# Mutating a minibinder against the DUF1285 domain-containing protein from Idiomarina

Target sequence: MSLNHLIAELEKHQHAPTEQWDPPYCGEIPIRIDGDGCWYYQGSEIKRQALVKLFASVLVKEDDDYFLITPAEKVKITVDDAPFMVVDWEQRTEDGESLLLLTTNIGDTLVLSSEHPLQIKEGVPYVVMPRELEAKVHRNVFYQWVSIAQTREVDGAEEYFLSSAGETFVLGSMK

Starting binder: QRRFFRLGGRIFIEKFILIMERGEGDDEVVEEFIEETRELLKDEPELYRLFERLVEEYYRRKRR

In silico complex, binder last:
């Protein structure tokens, strides 16, 4: 079994085939996803997990804007930072290959890999999700990653990095 | 024919929240919304399953 097939079997993230639909644009509605991945409607939190997961499965990013796209309607919503949050992780070893399996706040799982890489943007860690969506890495998860990170010297600085799926991902550097 | 006006003329996506999260709408409005949504999602089995979970939770709450 190839590494890519193993990764595909471990990953669980579903999304509707929104690209197949061409519904009318119905404007912006007062749904907001805050910086922690919590969903609100008119300022009140949407707490039902099944509803959050259903909306997440039709969430689409176009340039810097976010939409919910169904066969019937396309609407714009507000996303303060990233729509998802990495809230948990585990390390797996399969055939001598280290894999970091990540869990999001909506229950999706991904492997940290070249397809879903870590990106540090202005000091804030993100993981690239399918369809160019993003998951912000929870502070506690990032601190745990720093605590297990490998180090190497690069240009006189100590660089911290993770290994997953045959790739390395830089967390940061310090002197 | 004026069913959507009972919910303030909200678009279909907002009805998910108003009905399923907040319990708004009389029984007729809710049942029609459920049937409309089932038809919309009939070819999307994972979305259909999530929606059926929402429906189940909705009726569980109404039982007291």
């Amino acid at each position: 079994m190839s590494l890519n097939h193993l990764i595909a079997e471990l990953e669980k993230h579903q999304h509707a085939p929104t690209e197949q639909w061409d519904p009318p644009y119905c404007g912006e509605i007062p749904i907001r996803i805050d910086g922690d991945g919590c969903w609100y409607y008119q300022g009140s939190e949407i707490k039902r997990q099944a509803l959050v997961k259903l909306f997440a499965s039709v969430l689409v990013k176009e340039d810097d804007d976010y939409f919910l796209i169904t066969p019937a309607e396309k609407v714009k919503i507000t996303v303060d930072d990233a729509p998802f949050m990495v809230v948990d992780w585990e390390q797996r070893t399969e055939d001598g290959e280290s894999l970091l399996l990540l869990t999001t706040n909506i229950g999706d799982t991904l492997v940290l890999s070249s397809e879903h890489p870590l990106q540090i943007k202005e000091g804030v860690p993100y993981v690239v999700m399918p369809r160019e969506l993003e998951a912000k890495v929870h502070r506690n998860v990032f601190y745990q990653w720093v605590s297990i990170a490998q180090t190497r010297e690069v240009d006189g600085a100590e660089e911290y990095f993770l290994s997953s799926a045959g790739e390395t991902f830089v967390l940061g550097s310090m002197k | 024919q004026r069913r959507f006006f009972r919910l303030g003329g909200r678009i279909f996506i907002e009805k998910f929240i108003l009905i399923m999260e907040r319990g708004e709408g009389d029984d007729e409005v809710v049942e029609e919304f459920i049937e409309e949504t089932r038809e919309l999602l009939k070819d999307e089995p994972e979305l259909y399953r999530l929606f059926e979970r929402l429906v189940e939770e909705y009726y569980r709450r109404k039982r007291r």

The structures and binding effects described here, however plausible, are computed rather than measured.

## Mutant 1

The first mutation is F to S at position 16, where the binder's first helix rests against target L51, L54 and F55. The modelled interaction gets stronger, and this mutant becomes the incumbent. Serine only grazes L51 and F55, and binder E57 loses its salt bridge to target R48, so the contacts do not explain the gain.

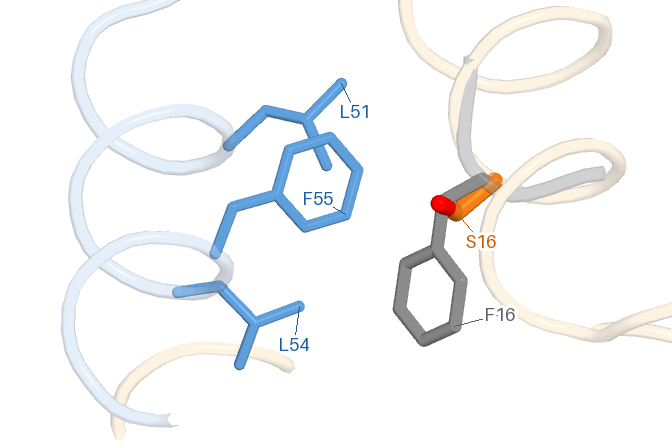
F to S at position 16 beside target L51, L54 and F55, with the old side chain gray, the new one orange and target residues blue. The close-ups each come from a single predicted structure, whose polar contacts are dashed; the text follows the consensus of the predictions, so the two can differ.

## Mutant 2

F to Q at position 5, a loop site without lasting target contact, accompanies L to P at position 47, whose leucine in helix 3 meets target A16, W21, L54 and V58. Predicted binding hardly changes, and the incumbent stays. Proline makes only light contacts, but binder F51 now reaches target L54, perhaps compensating.

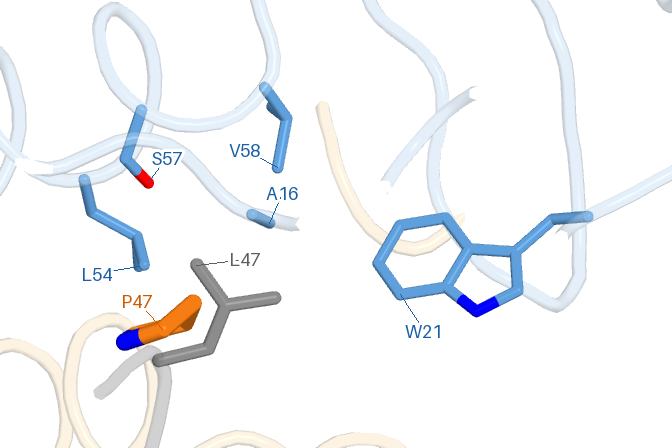
L to P at position 47, near target A16, W21, L54 and V58.

## Mutant 3

S to M at position 16 comes with E to D at position 21. The serine brushes target L51 and F55; the glutamate lies against target I46 and R48 and hydrogen-bonds to the backbone of K47 and R48. The pair is predicted to boost binding and is carried forward. Aspartate keeps those bonds with a shorter side chain, while methionine covers target L51, L54 and F55. Either mutation could be responsible.

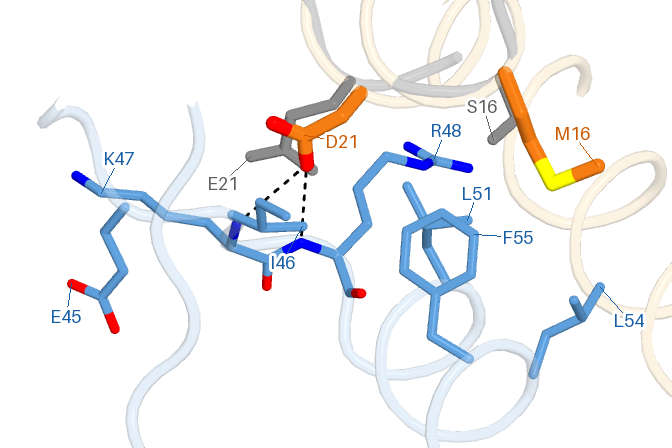
S to M at position 16 and E to D at position 21, with target K47, R48, L51 and F55.

## Mutant 4

D to S at position 21 replaces the carboxylate bonded to the target's K47 and R48 backbone. By the model, this mutant is far less likely to bind. The binder shifts, leaving serine against target P17, which suggests that aspartate helps hold helix 1 in place.

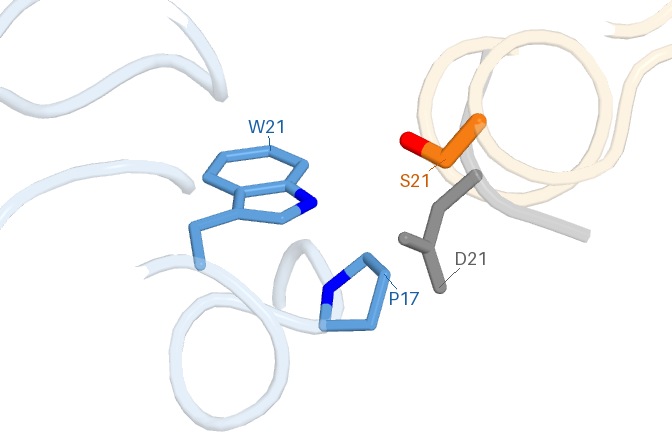
D to S at position 21 near target P17 and W21, with the old binder superimposed on the new pose.

## Mutant 5

The same aspartate, seated against target I46 and R48, changes again: D to Y at position 21. The modelled interaction weakens. Tyrosine bonds to the backbone of target E45 and K47 and reaches L51, while binder M16 loses target L51 and L54. A bulky neutral ring may suit this loop less well than a carboxylate.

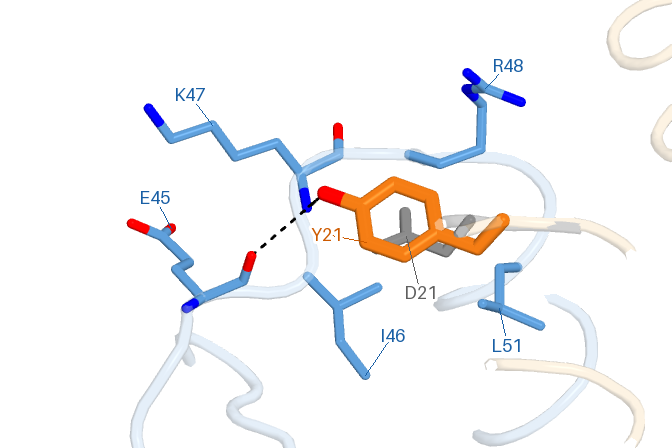
D to Y at position 21, with target E45, K47, R48 and L51.

## Mutant 6

R to L at position 22 joins L to K at position 47. The arginine bonds to the backbone of target Y41 and S44, and the leucine touches target A16, W21 and V58. Together the mutations are predicted to diminish binding. Binder L22 finds no stable partner, and the lysine lies against target L54, S57 and V58. Lost hydrogen bonds or a charge beside nonpolar residues could account for this.

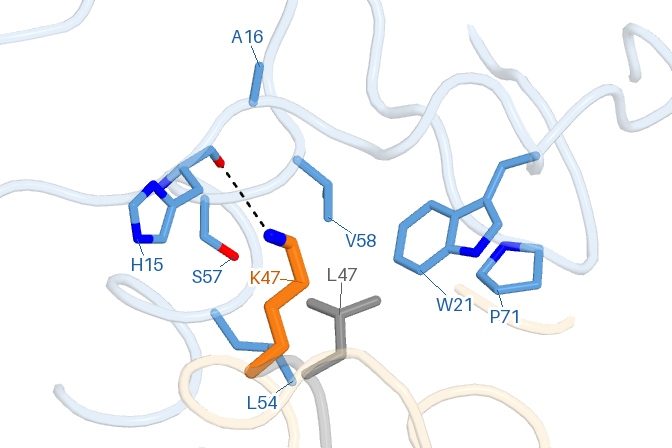
L to K at position 47, among target A16, W21, L54, S57 and V58.

## Mutant 7

Here R to E at position 10 is paired with L to M at position 54. The arginine skims target Y41; the leucine contacts target A50 and L51 and makes a backbone hydrogen bond to R48. Binding becomes less likely, by the model. Methionine retains the packing without the bond, and glutamate sits near target E73, where like charges may repel. Their effects cannot be separated.

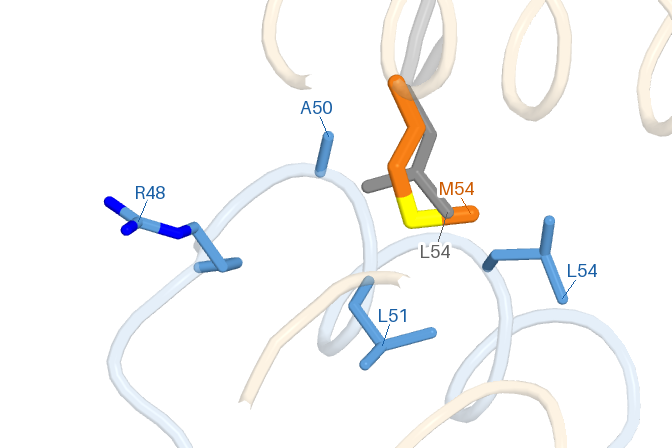
L to M at position 54, beside target R48, A50 and L51.

## Mutant 8

L to Q at position 50 alters a helix 3 residue that leans on target L54. The modelled interaction holds steady, and the incumbent remains. Glutamine adds a hydrogen bond to that residue's backbone, possibly offset by binder M16 and F51 losing contact with it.

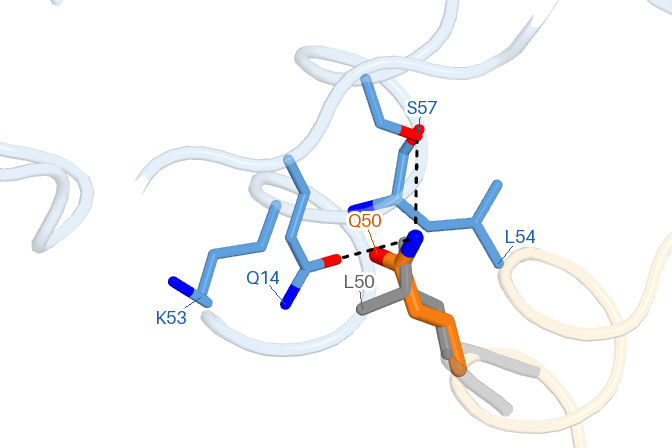
L to Q at position 50, near target K53, L54 and S57.

## Mutant 9

F to N at position 12 and I to W at position 17 both alter helix 1. The phenylalanine meets target A72 and E73, with a backbone bond to E73; the isoleucine nestles among target I31, Y41, I46 and F55. The modelled interaction gets much weaker. The binder docks differently, with asparagine disengaged and tryptophan against target H15, A16, L54, S57 and V58. Tryptophan is plausibly too large for the original pocket, though asparagine may contribute.

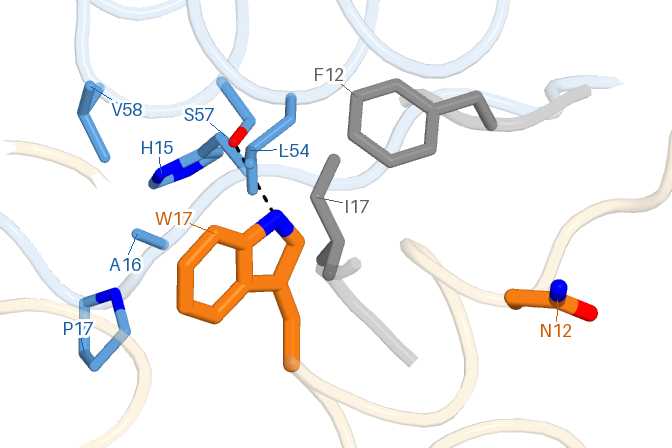
F to N at position 12 and I to W at position 17 near target H15, A16 and S57, with the old binder overlaid on the new pose.

## Mutant 10

I to V at position 13 shortens a side chain surrounded by target I29, F55, L68, T70, E73 and V75, while E to K at position 46 reverses a charge grazing target Q14. Predicted binding is similar, and neither is kept. Valine retains I29, F55 and the backbone bond to E73, which may suffice; lysine makes only glancing contact.

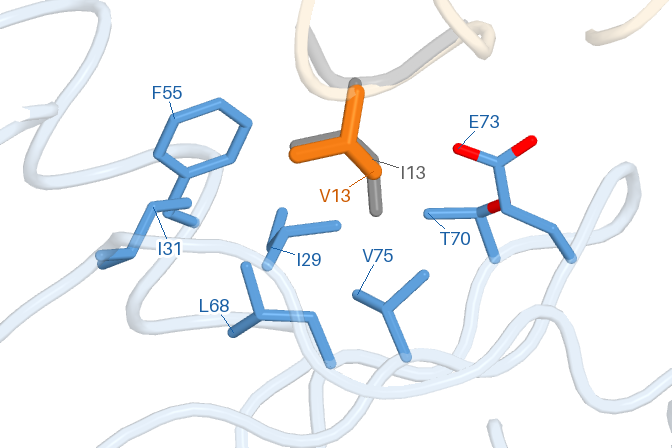
I to V at position 13, with target I29, F55, L68 and E73.

## Mutant 11

D to N at position 21 neutralizes the partner of the target's K47 and R48 backbone, and L to F at position 50 enlarges a neighbor of target L54. The combination is predicted to diminish binding sharply. Phenylalanine spreads over target K53, L54 and S57, but asparagine loses the backbone bonds. That loss is the likelier cause, although it is not isolated here.

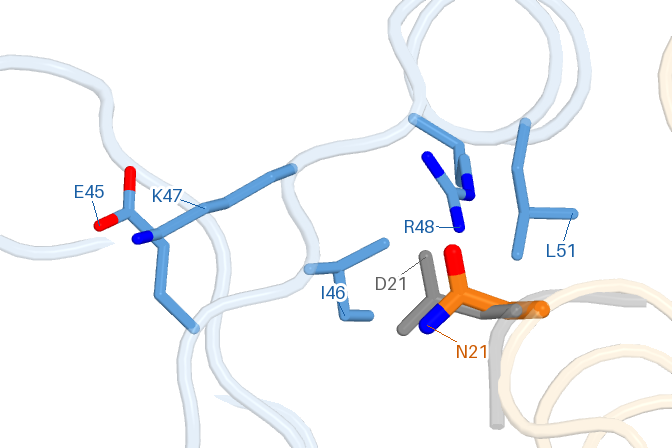
D to N at position 21, beside target K47, R48 and L51.

## Mutant 12

D to Q at position 21 puts an amide in place of the carboxylate at target K47 and R48. This mutant is less likely to bind, by the model. Glutamine keeps the bond to R48 but not K47. A carboxylate, accepting hydrogen bonds through both oxygens, probably matches this backbone better.

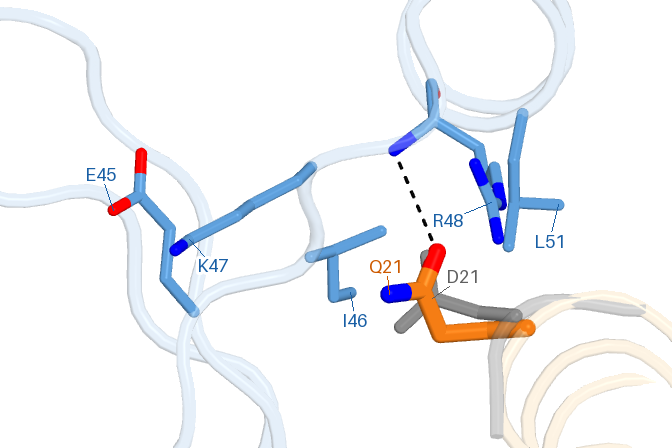
D to Q at position 21, with target I46, K47 and R48.

## Mutant 13

F to M at position 12 replaces the ring lying on target A72 and E73, and E to L at position 46 replaces a glutamate just reaching target Q14. The modelled interaction strengthens, making this the new incumbent. Methionine meets target T70 and preserves the backbone bond to E73, while leucine settles along target Q14, H15 and A16. That broader packing may help, but neither mutation is tested alone.

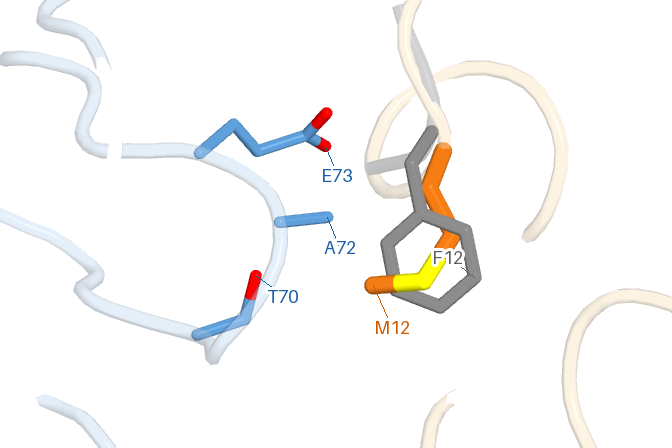
F to M at position 12, near target T70, A72 and E73.

## Mutant 14

D to S at position 26 changes a loop residue without lasting target contact; E to Y at position 44 changes one that touches and hydrogen-bonds to target W21. Binding is about as likely, by the model, so the incumbent stands. Tyrosine keeps these interactions and adds target P71, perhaps balanced by binder L46 losing target A16.

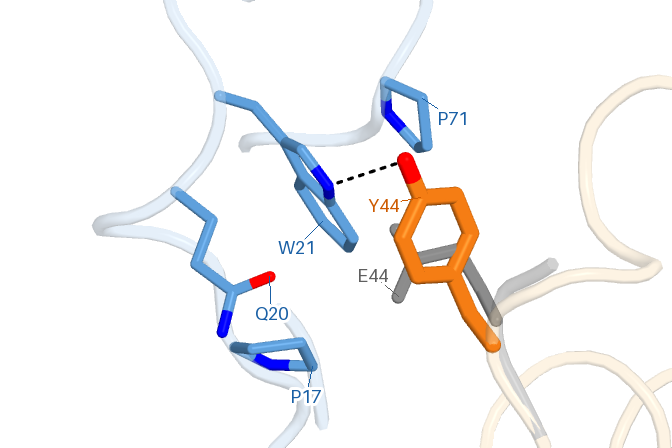
E to Y at position 44, beside target W21 and P71.

## Mutant 15

I to T at position 11 affects a loop residue against target C26, I29, E73 and V75. Predicted binding stays level, and the mutation is not adopted. Threonine keeps only E73 and V75, suggesting that the other contacts are dispensable.

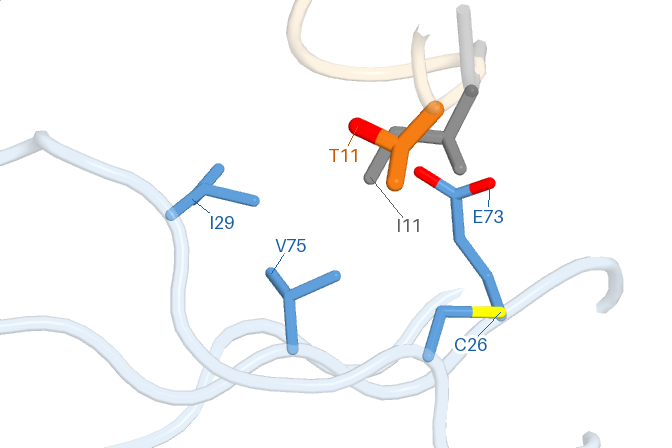
I to T at position 11, with target C26, I29, E73 and V75.

## Mutant 16

I to T at position 11 is now combined with E to Y at position 44, replacing neighbors of target V75 and W21, respectively. The modelled interaction is essentially unchanged, as is the incumbent. Threonine still touches V75 and tyrosine still bonds to W21, so both sites appear tolerant.

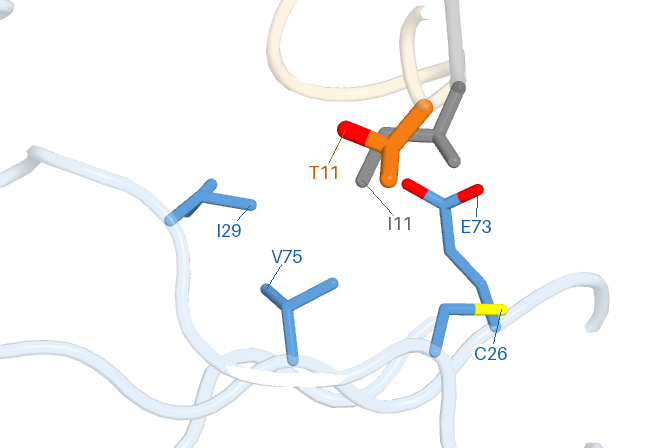
I to T at position 11 in the double mutant, near target C26, I29, E73 and V75.

## Mutant 17

M to F at position 20 and R to E at position 49 replace residues that merely brush target R48 and Q14, respectively. The pair has little predicted effect and is not retained. Phenylalanine only skims R48 and glutamate has no lasting contact, so both positions seem peripheral.

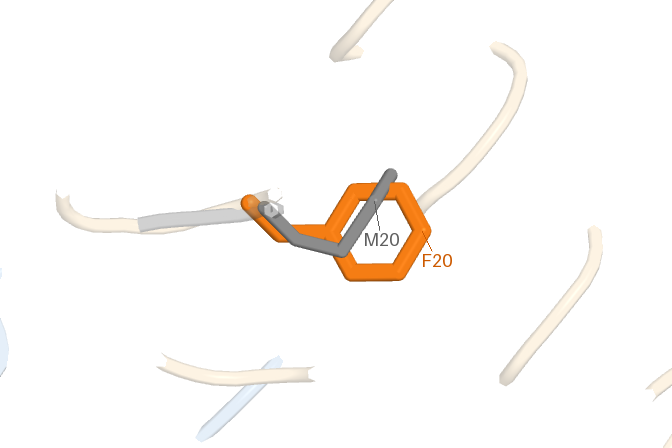
M to F at position 20, with no target residue close enough to show.

## The final design and what the target favors

The best design is mutant 13, which by the model is far more likely to bind than the start. Overall it carries F to M at positions 12 and 16, E to D at position 21 and E to L at position 46.

Final binder: QRRFFRLGGRIMIEKMILIMDRGEGDDEVVEEFIEETRELLKDEPLLYRLFERLVEEYYRRKRR

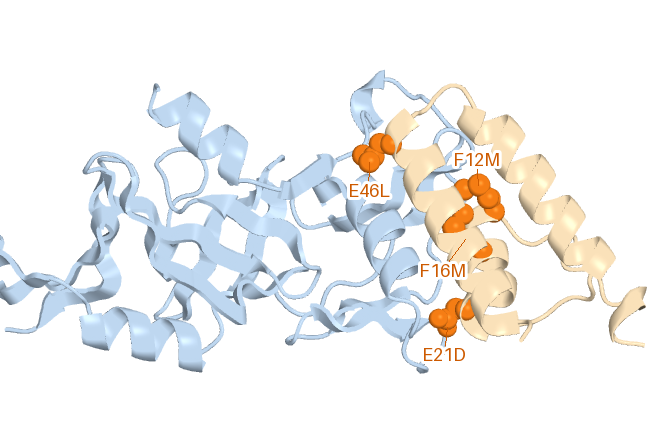
The final complex, with the target pale blue, the binder pale orange and side chains that differ from the start as orange spheres.

The predictions favor an aliphatic face on helix 1: binder I13 and I17 around target F55, M16 against target L51 and L54, and M12 on target T70. Nonpolar residues in helix 3 extend the interface, with binder L46 and L47 near target A16 and binder L54 on target A50 and L51.

The clearest predicted preference is a carboxylate at binder position 21, bonded to the target's K47 and R48 backbone; every mutant with a neutral residue there fares worse. Binder E14 and R22 add hydrogen bonds at target Y41, and positions 12 and 13 make backbone bonds to target E73.

Binder positions 11, 20, 44 and 50 appear to allow some variation. On the less certain evidence of paired mutations, the predictions favor keeping binder R22, avoiding a bulky ring at position 17, and not combining glutamate at 10 with methionine at 54.